# Swapping side chains on a phosphoesterase minibinder

The target is a phosphoesterase from Methanococcus voltae.

Target sequence: MSNGSIKESFYKKPIEINDPNIRIGIISDTHIPDRHTCREIDDINECIKEQFSEYVENELKKVDLIIHCGDLTSKEVIEKLNELKSTKYKLILVKGNIDRYDPILSKIDLPQEYEFIVNGLKIGVIHGNTIEPRGDKLKLKYMALEKGWDVLISGHTHIPMIESVEGFDKTIMLLNPGSFTCPRIPLKTFIILDFENNKLNKIELKEVL

Starting minibinder: MEEKEIPLDTDFSGEPRELQEAYFVFLLAVRPFLEKRGKEPLRINVYARGYRFKAVYDAATDEVRIFVEEVER

Computed backbone of the complex, before any changes:
Amino acid sequence: MSNGSIKESFYKKPIEINDPNIRIGIISDTHIPDRHTCREIDDINECIKEQFSEYVENELKKVDLIIHCGDLTSKEVIEKLNELKSTKYKLILVKGNIDRYDPILSKIDLPQEYEFIVNGLKIGVIHGNTIEPRGDKLKLKYMALEKGWDVLISGHTHIPMIESVEGFDKTIMLLNPGSFTCPRIPLKTFIILDFENNKLNKIELKEVL
Amino acid sequence: MEEKEIPLDTDFSGEPRELQEAYFVFLLAVRPFLEKRGKEPLRINVYARGYRFKAVYDAATDEVRIFVEEVER
């Protein structure tokens, strides 16, 4: 068991995963406790217990890898995700624009972007705060083209997106799980990716219940 | 409701608010993908408000088929 060592609980260097039937959970913008997500609950661990319902816990326990696209706003979110995930792969985390101001998260040295390969697909993960205007699809496409990414996963907008854009010789996938707790549409969401026989077979956008 | 195939431009006016909201989320999140779909068979499911929308690429017809179903929350 990790002795509360958050720094060892997530990947910092690029990895390659060859797992033909991997399931990946993607969440973002938990904002616990900022943006009033804890309302009148003073205890952050009690707040996390409220935000991670039994339904959500059961869904996330079924995945092999959890990605958080930033704006966690507390270390307790990282601790919770470690408790929920499969032990197969470490977390993938990136720093959101608010996370850099938290005295604990700023010292954890979360990466600004993370790149890895899954069954031959090159996947990039960013928070998205460097994209102006917010969520601009053309700029996200150009970033993916410049980086050579087949899939670009981002957060920041608090609005979910599953989009395919044309690259040179291939389709580029743009994904955003929306906000787990404080969406800008009337639905809290997350994404599940299902690979089957080395191919991305299914994408699910799910309501946080 | 049982699973039903629908056109992309289905009009849900007059239907329950929850269905209309779920359809809005589905369109917001996935419409650009549906209009510029890739060539691989890929399924997209959107769960919202007690409904599931499914988008499935049918290689035989080279078209995306869309289904809606009421599901337990």

Every structure and binding outcome here is a computed prediction, with no measurement behind it.

## 1. p.Ala29Thr

The first mutant, p.Ala29Thr in the binder's helix, is predicted to be neutral for binding. Like alanine, threonine touches target Pro160 and forms a backbone hydrogen bond with target Ile162. It adds contact with target Met161, Ile162 and Leu205, but losses elsewhere, including binder Leu28's contact with target Ile159, may offset that. Alanine stays.

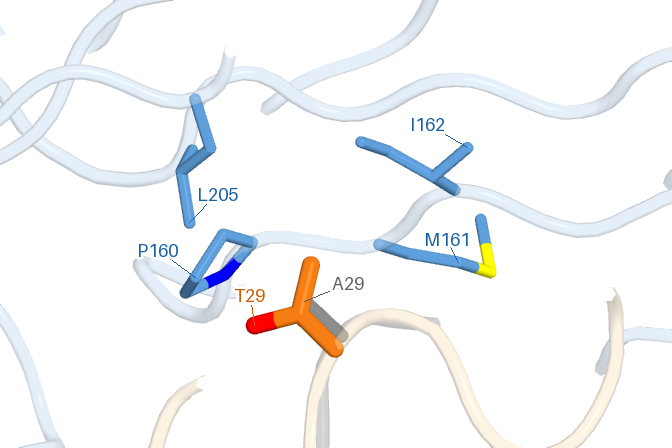
The p.Ala29Thr swap, with the old side chain gray, the new one orange, and target Pro160, Met161, Ile162 and Leu205 blue. Each close-up shows one of several predicted models, with close polar atoms joined by dashes; the text goes by what most predictions agree on, which may be fewer bonds.

## 2. p.Arg49Pro

The loop swap p.Arg49Pro is expected to strongly disfavor complex formation. Arginine hydrogen-bonds to the backbone of target Pro186, rests against target Leu187, and holds target Glu207 through a salt bridge and a backbone hydrogen bond. The mutant cannot be placed reliably on the target, plausibly because proline lacks both the charge and the hydrogen-bond donors. Arginine stays.

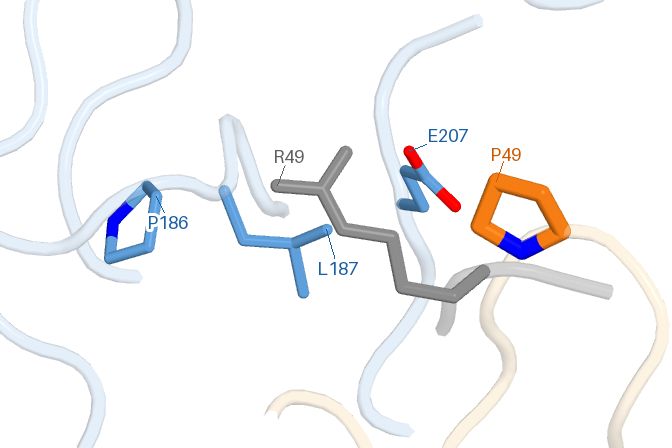
The p.Arg49Pro mutant laid onto the earlier design's pose, beside target Pro186, Leu187 and Glu207.

## 3. p.Tyr47Met

The computed verdict on p.Tyr47Met, in the binder's strand, is reduced binding. Methionine preserves the backbone pairing with target Leu205 and Glu207, but gives up tyrosine's hydrogen bond to target Glu204 and its contact with target Glu204 and Lys206. The aromatic side chain seems to add something beyond strand pairing, and it is retained.

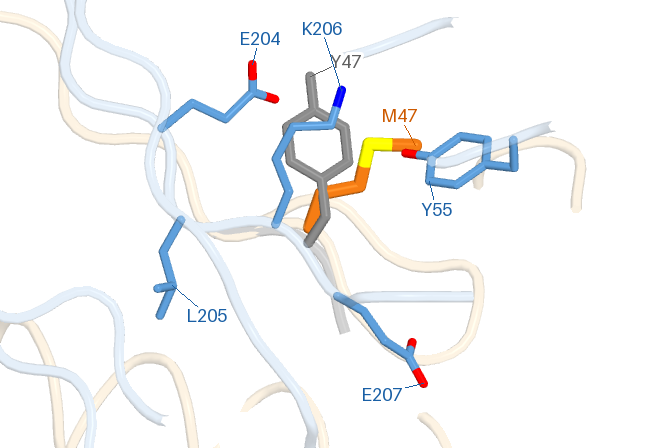
The p.Tyr47Met swap near target Glu204, Leu205, Lys206 and Glu207.

## 4. p.Arg43Ile

In the p.Arg43Ile mutant, predicted recognition of the target is improved over the best design so far. Both residues pair their strand backbone with target Asn201 and Ile203 and lie against target Lys202. Arginine also puts a positive charge beside that lysine, so isoleucine probably relieves a repulsion. Although binder Val30 and Leu42 shed some contacts, this mutant becomes the best design so far.

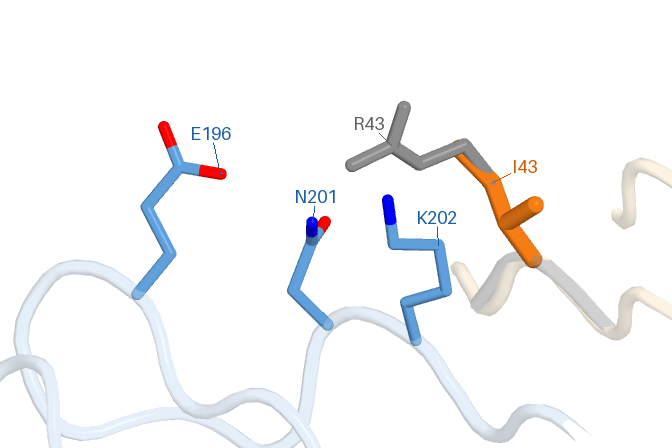
The p.Arg43Ile swap with target Glu196, Asn201 and Lys202.

## 5. p.Gly38Pro

For the loop swap p.Gly38Pro, the modelled effect on binding is neutral. Glycine and proline both only graze target Ser164 and Thr171. Binder Val30 regains contact with target Ile162, while binder Ala29 and Phe33 lose touch with target Pro160 and Ser164, respectively. The swap is not kept.

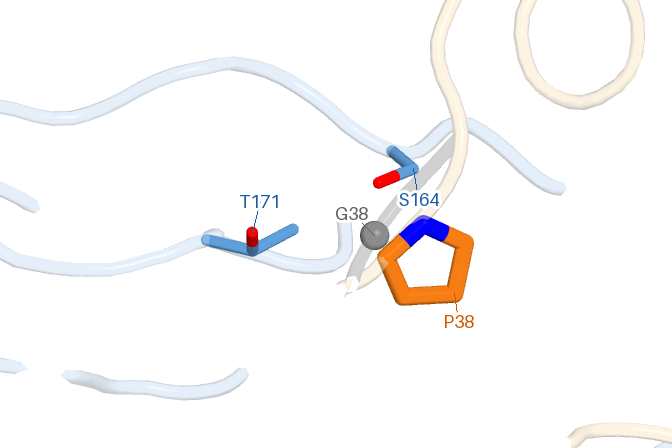
The p.Gly38Pro swap beside target Ser164 and Thr171.

## 6. p.Arg73Lys

At the binder's last residue, p.Arg73Lys is expected to leave complex formation unaffected. In the best design so far, arginine leans on target Leu209, whereas lysine hardly reaches it. That contact appears to matter little, at least with the positive charge preserved. Arginine remains.

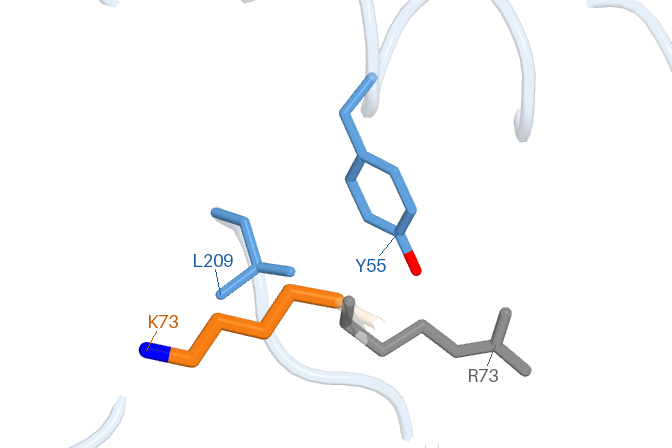
The p.Arg73Lys swap with target Tyr55 and Leu209.

## 7. p.Ala29Lys

The predicted verdict on p.Ala29Lys is reduced binding. Lysine still touches target Pro160 and adds a hydrogen bond to its backbone, but the helix loses its backbone bond to target Ile162. Binder Leu28, Phe33 and Tyr47 also lose interactions. Since threonine is tolerated here, the long, charged side chain may be unseating the helix. The swap is dropped.

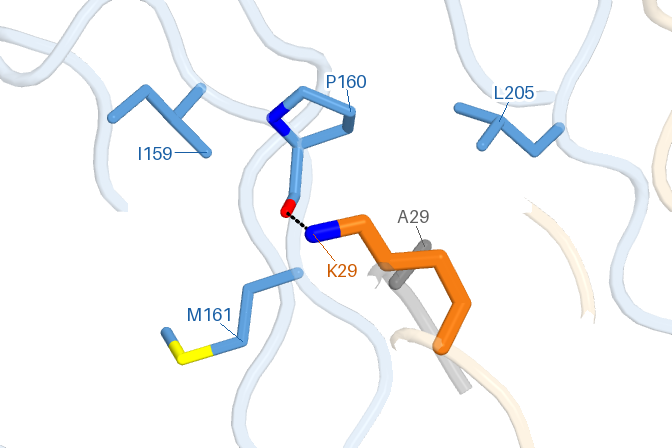
The p.Ala29Lys swap among target Ile159, Pro160, Met161 and Leu205.

## 8. p.Ile43Glu

With p.Ile43Glu, modelled recognition is about equal to that of the best design so far. Glutamate keeps the backbone pairing and the contact with target Lys202, though no salt bridge appears and binder Asn45 loses its hydrogen bond to target Glu204. An acidic residue matching a hydrophobic one suggests that the earlier gain comes mainly from removing arginine. Isoleucine is carried forward.

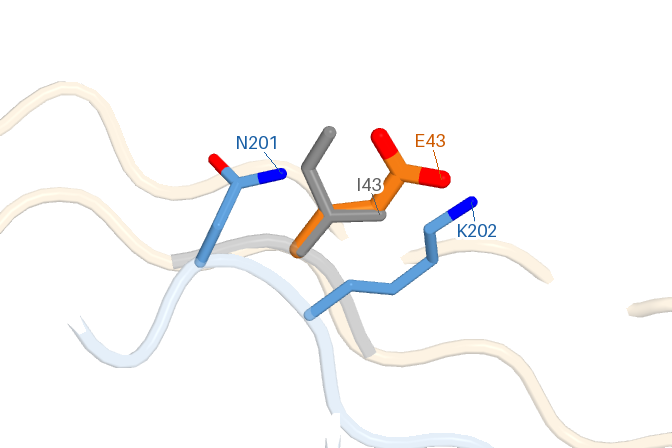
The p.Ile43Glu swap next to target Asn201 and Lys202.

## 9. p.Val46Trp

The strand swap p.Val46Trp is computed to be strongly destabilizing for binding. Valine sits against target Leu205, while tryptophan also reaches target Leu187, Thr189, Lys206 and Glu207. Meanwhile, binder Leu42 and Ala48 lose target Leu200 and Leu187, respectively, and binder Tyr47 loses its hydrogen bond to target Glu204. The bulky ring seems to make its contacts at the expense of the strand's fit. Valine stays.

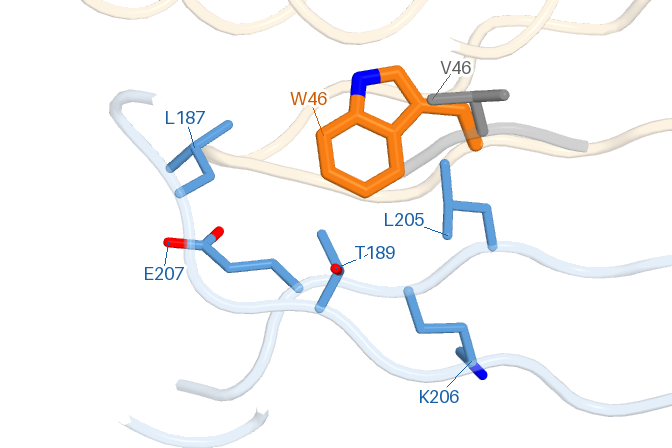
The p.Val46Trp swap with target Leu187, Thr189, Leu205, Lys206 and Glu207.

## 10. p.Arg37Leu

The loop swap p.Arg37Leu is predicted to disfavor complex formation. Arginine only brushes target Ser164, and leucine makes no consistent contact with the target. So small a difference does not explain the result. The mutant is set aside.

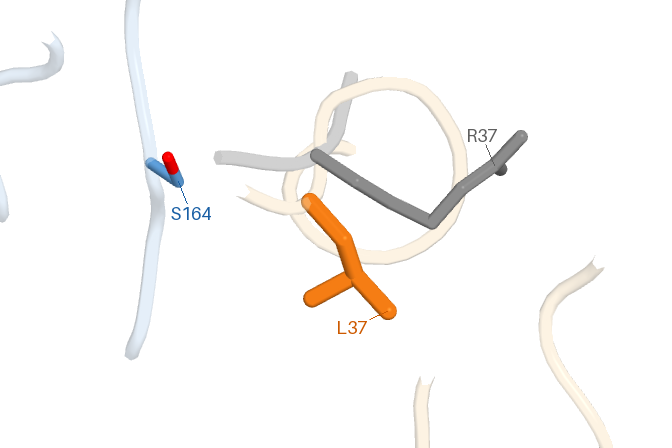
The p.Arg37Leu swap near target Ser164.

## 11. p.Ala48Asn

The modelled verdict on p.Ala48Asn is greatly reduced binding. Both strand residues touch target Leu187, but with asparagine, target Glu207 loses its backbone bond to binder Tyr47 and its salt bridge to binder Arg49. Binder Ala29 also parts from target Pro160. A larger, polar group probably fits poorly against the leucine and disturbs its neighbors. Alanine is retained.

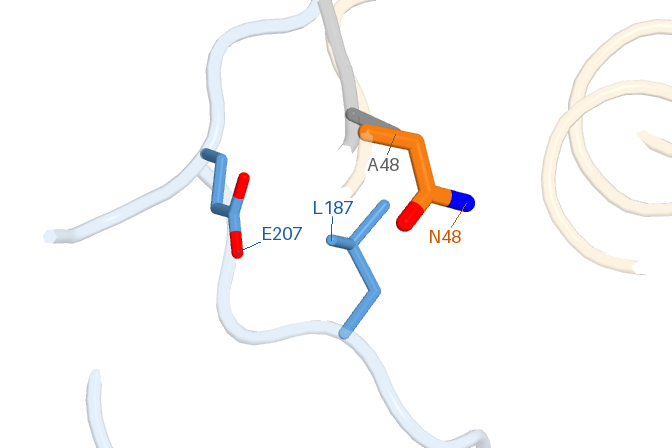
The p.Ala48Asn swap beside target Leu187 and Glu207.

## 12. p.Leu42Tyr

In the p.Leu42Tyr mutant, predicted recognition is far poorer than in the best design so far. Leucine nestles against target Leu200 and Ile203, whereas tyrosine merely skims target Asn201. Its rigid, hydroxyl-tipped ring apparently cannot reproduce that hydrophobic fit, and a new contact between binder Phe33 and target Glu163 does not compensate. The strand keeps its leucine.

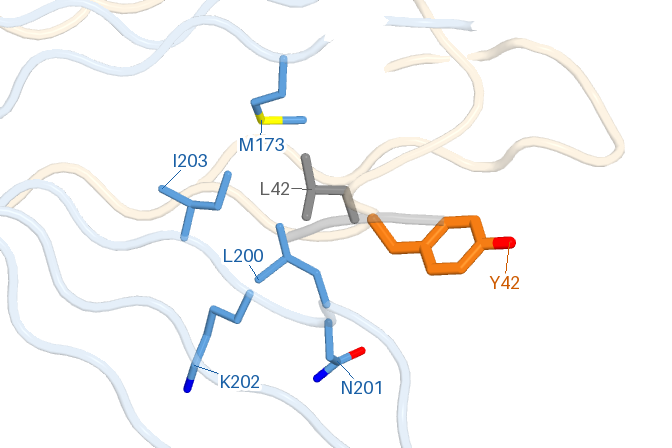
The p.Leu42Tyr swap with target Met173, Leu200, Asn201, Lys202 and Ile203.

## 13. p.Val46Glu

For p.Val46Glu, the prediction is strongly destabilized binding. Glutamate still meets target Leu205, but binder Asn45 and Tyr47 both lose their hydrogen bonds to target Glu204. Placing a charge against a hydrophobic residue is probably costly. Together with the tryptophan result, this points to a site suited to compact, nonpolar side chains. Valine stays again.

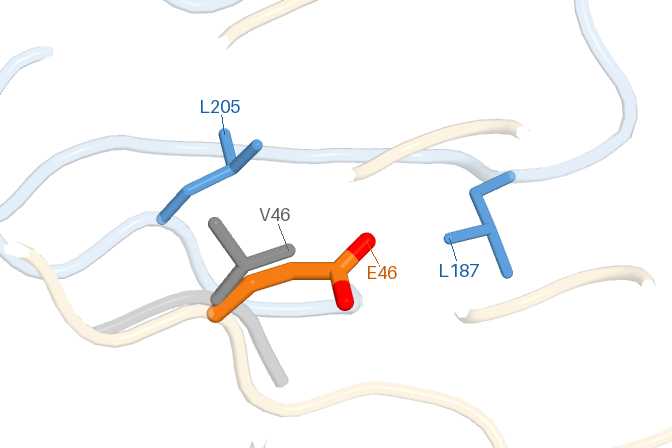
The p.Val46Glu swap near target Leu187 and Leu205.

## 14. p.Ile44Phe

The strand swap p.Ile44Phe is expected to disfavor complex formation. Phenylalanine keeps isoleucine's contact with target Ile162 and adds target Ile203. However, binder Tyr47 lets go of target Glu204, and binder Ala29 of target Pro160. The extra bulk may shift both strand and helix. The swap is discarded.

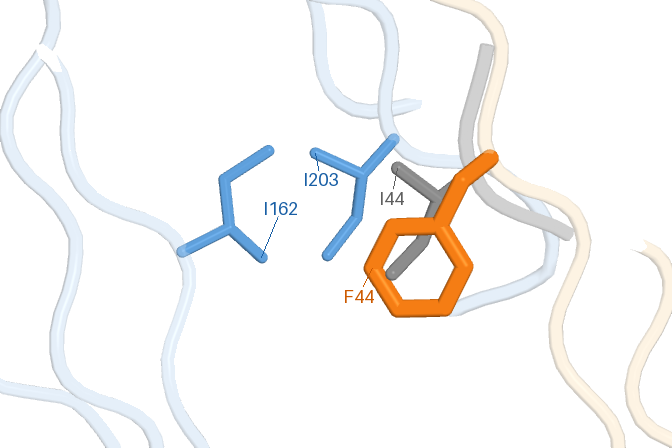
The p.Ile44Phe swap with target Ile162 and Ile203.

## 15. p.Pro32Ile

The computed verdict on the helix swap p.Pro32Ile is essentially unchanged binding. Proline rests on target Glu163, while isoleucine only grazes target Ser164. Binder Phe33 gains a backbone hydrogen bond to that serine and binder Glu40 reaches target Lys199, but binder Tyr47 loses its backbone bond to target Glu207. These changes seem to cancel, and proline remains.

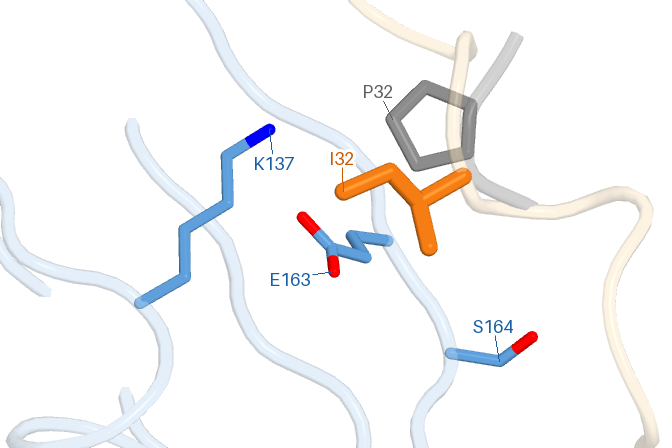
The p.Pro32Ile swap beside target Lys137, Glu163 and Ser164.

## 16. p.Val25Ile

With p.Val25Ile in the helix, predicted recognition roughly matches the best design so far. Valine touches target Ile185 and Leu187, and isoleucine keeps only the latter. Binder Ala29 and Tyr47 also lose interactions, yet a similar branched, hydrophobic side chain appears to be enough here. The swap is not adopted.

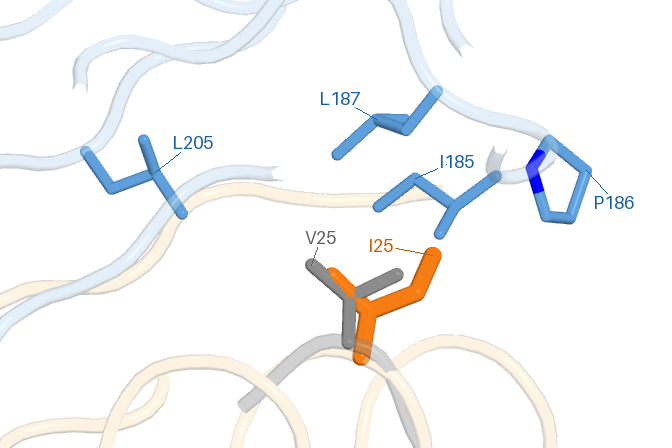
The p.Val25Ile swap among target Ile185, Pro186, Leu187 and Leu205.

## 17. p.Arg37Pro

The loop swap p.Arg37Pro is predicted to stabilize binding. Proline, like arginine, makes only glancing contact with target Ser164, so the contacts do not explain the gain. Nor does simply removing the charge, since leucine fares worse here. Proline may instead restrain the loop in a helpful shape. This swap is kept.

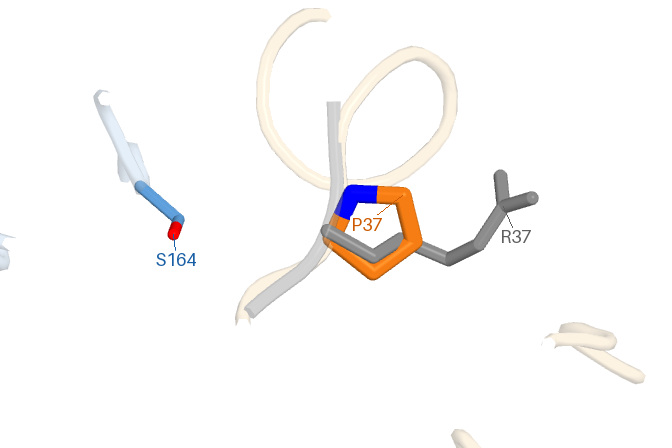
The p.Arg37Pro swap near target Ser164.

## What this target wants from a binder

The best design overall carries p.Arg43Ile and p.Arg37Pro, and its predicted binding is far better than that of the starting design.

Final sequence: MEEKEIPLDTDFSGEPRELQEAYFVFLLAVRPFLEKPGKEPLIINVYARGYRFKAVYDAATDEVRIFVEEVER

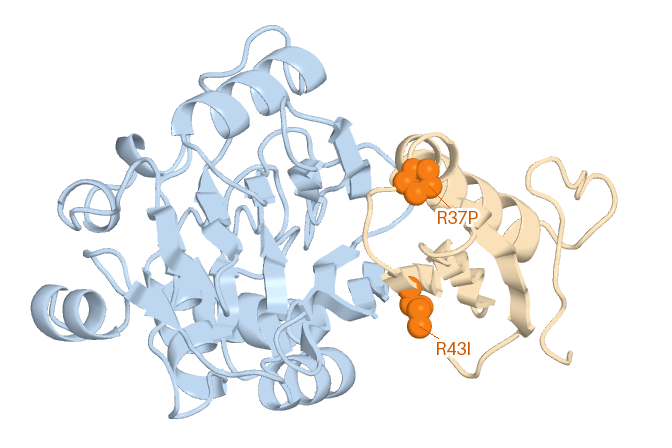
The final complex, with the target pale blue, the binder pale orange, and the side chains from p.Arg37Pro and p.Arg43Ile as orange spheres.

The predictions favor a binder strand that pairs with the target's backbone from Asn201 to Leu205 and presents closely fitting nonpolar side chains. Binder Leu42 meets target Leu200 and Ile203, binder Ile44 meets target Ile162, binder Val46 meets target Leu205, and binder Ala48 meets target Leu187. Every aromatic or polar replacement tried at these positions lowers predicted binding, even when it adds contacts.

Alongside that core, the models favor binder Tyr47 for its hydrogen bond to target Glu204, and binder Arg49 for its salt bridge to target Glu207. Binder position 43, beside target Lys202, does better without a positive charge, and proline is the best residue tried at binder position 37.

The binder's helix is more forgiving. It accepts valine or isoleucine at position 25 and proline or isoleucine at 32, but prefers a small residue at 29, where its backbone bonds to target Ile162. Above all, the predictions favor leaving the strand's hydrophobic face free of added bulk or charge, and keeping binder Arg49 engaged with the target.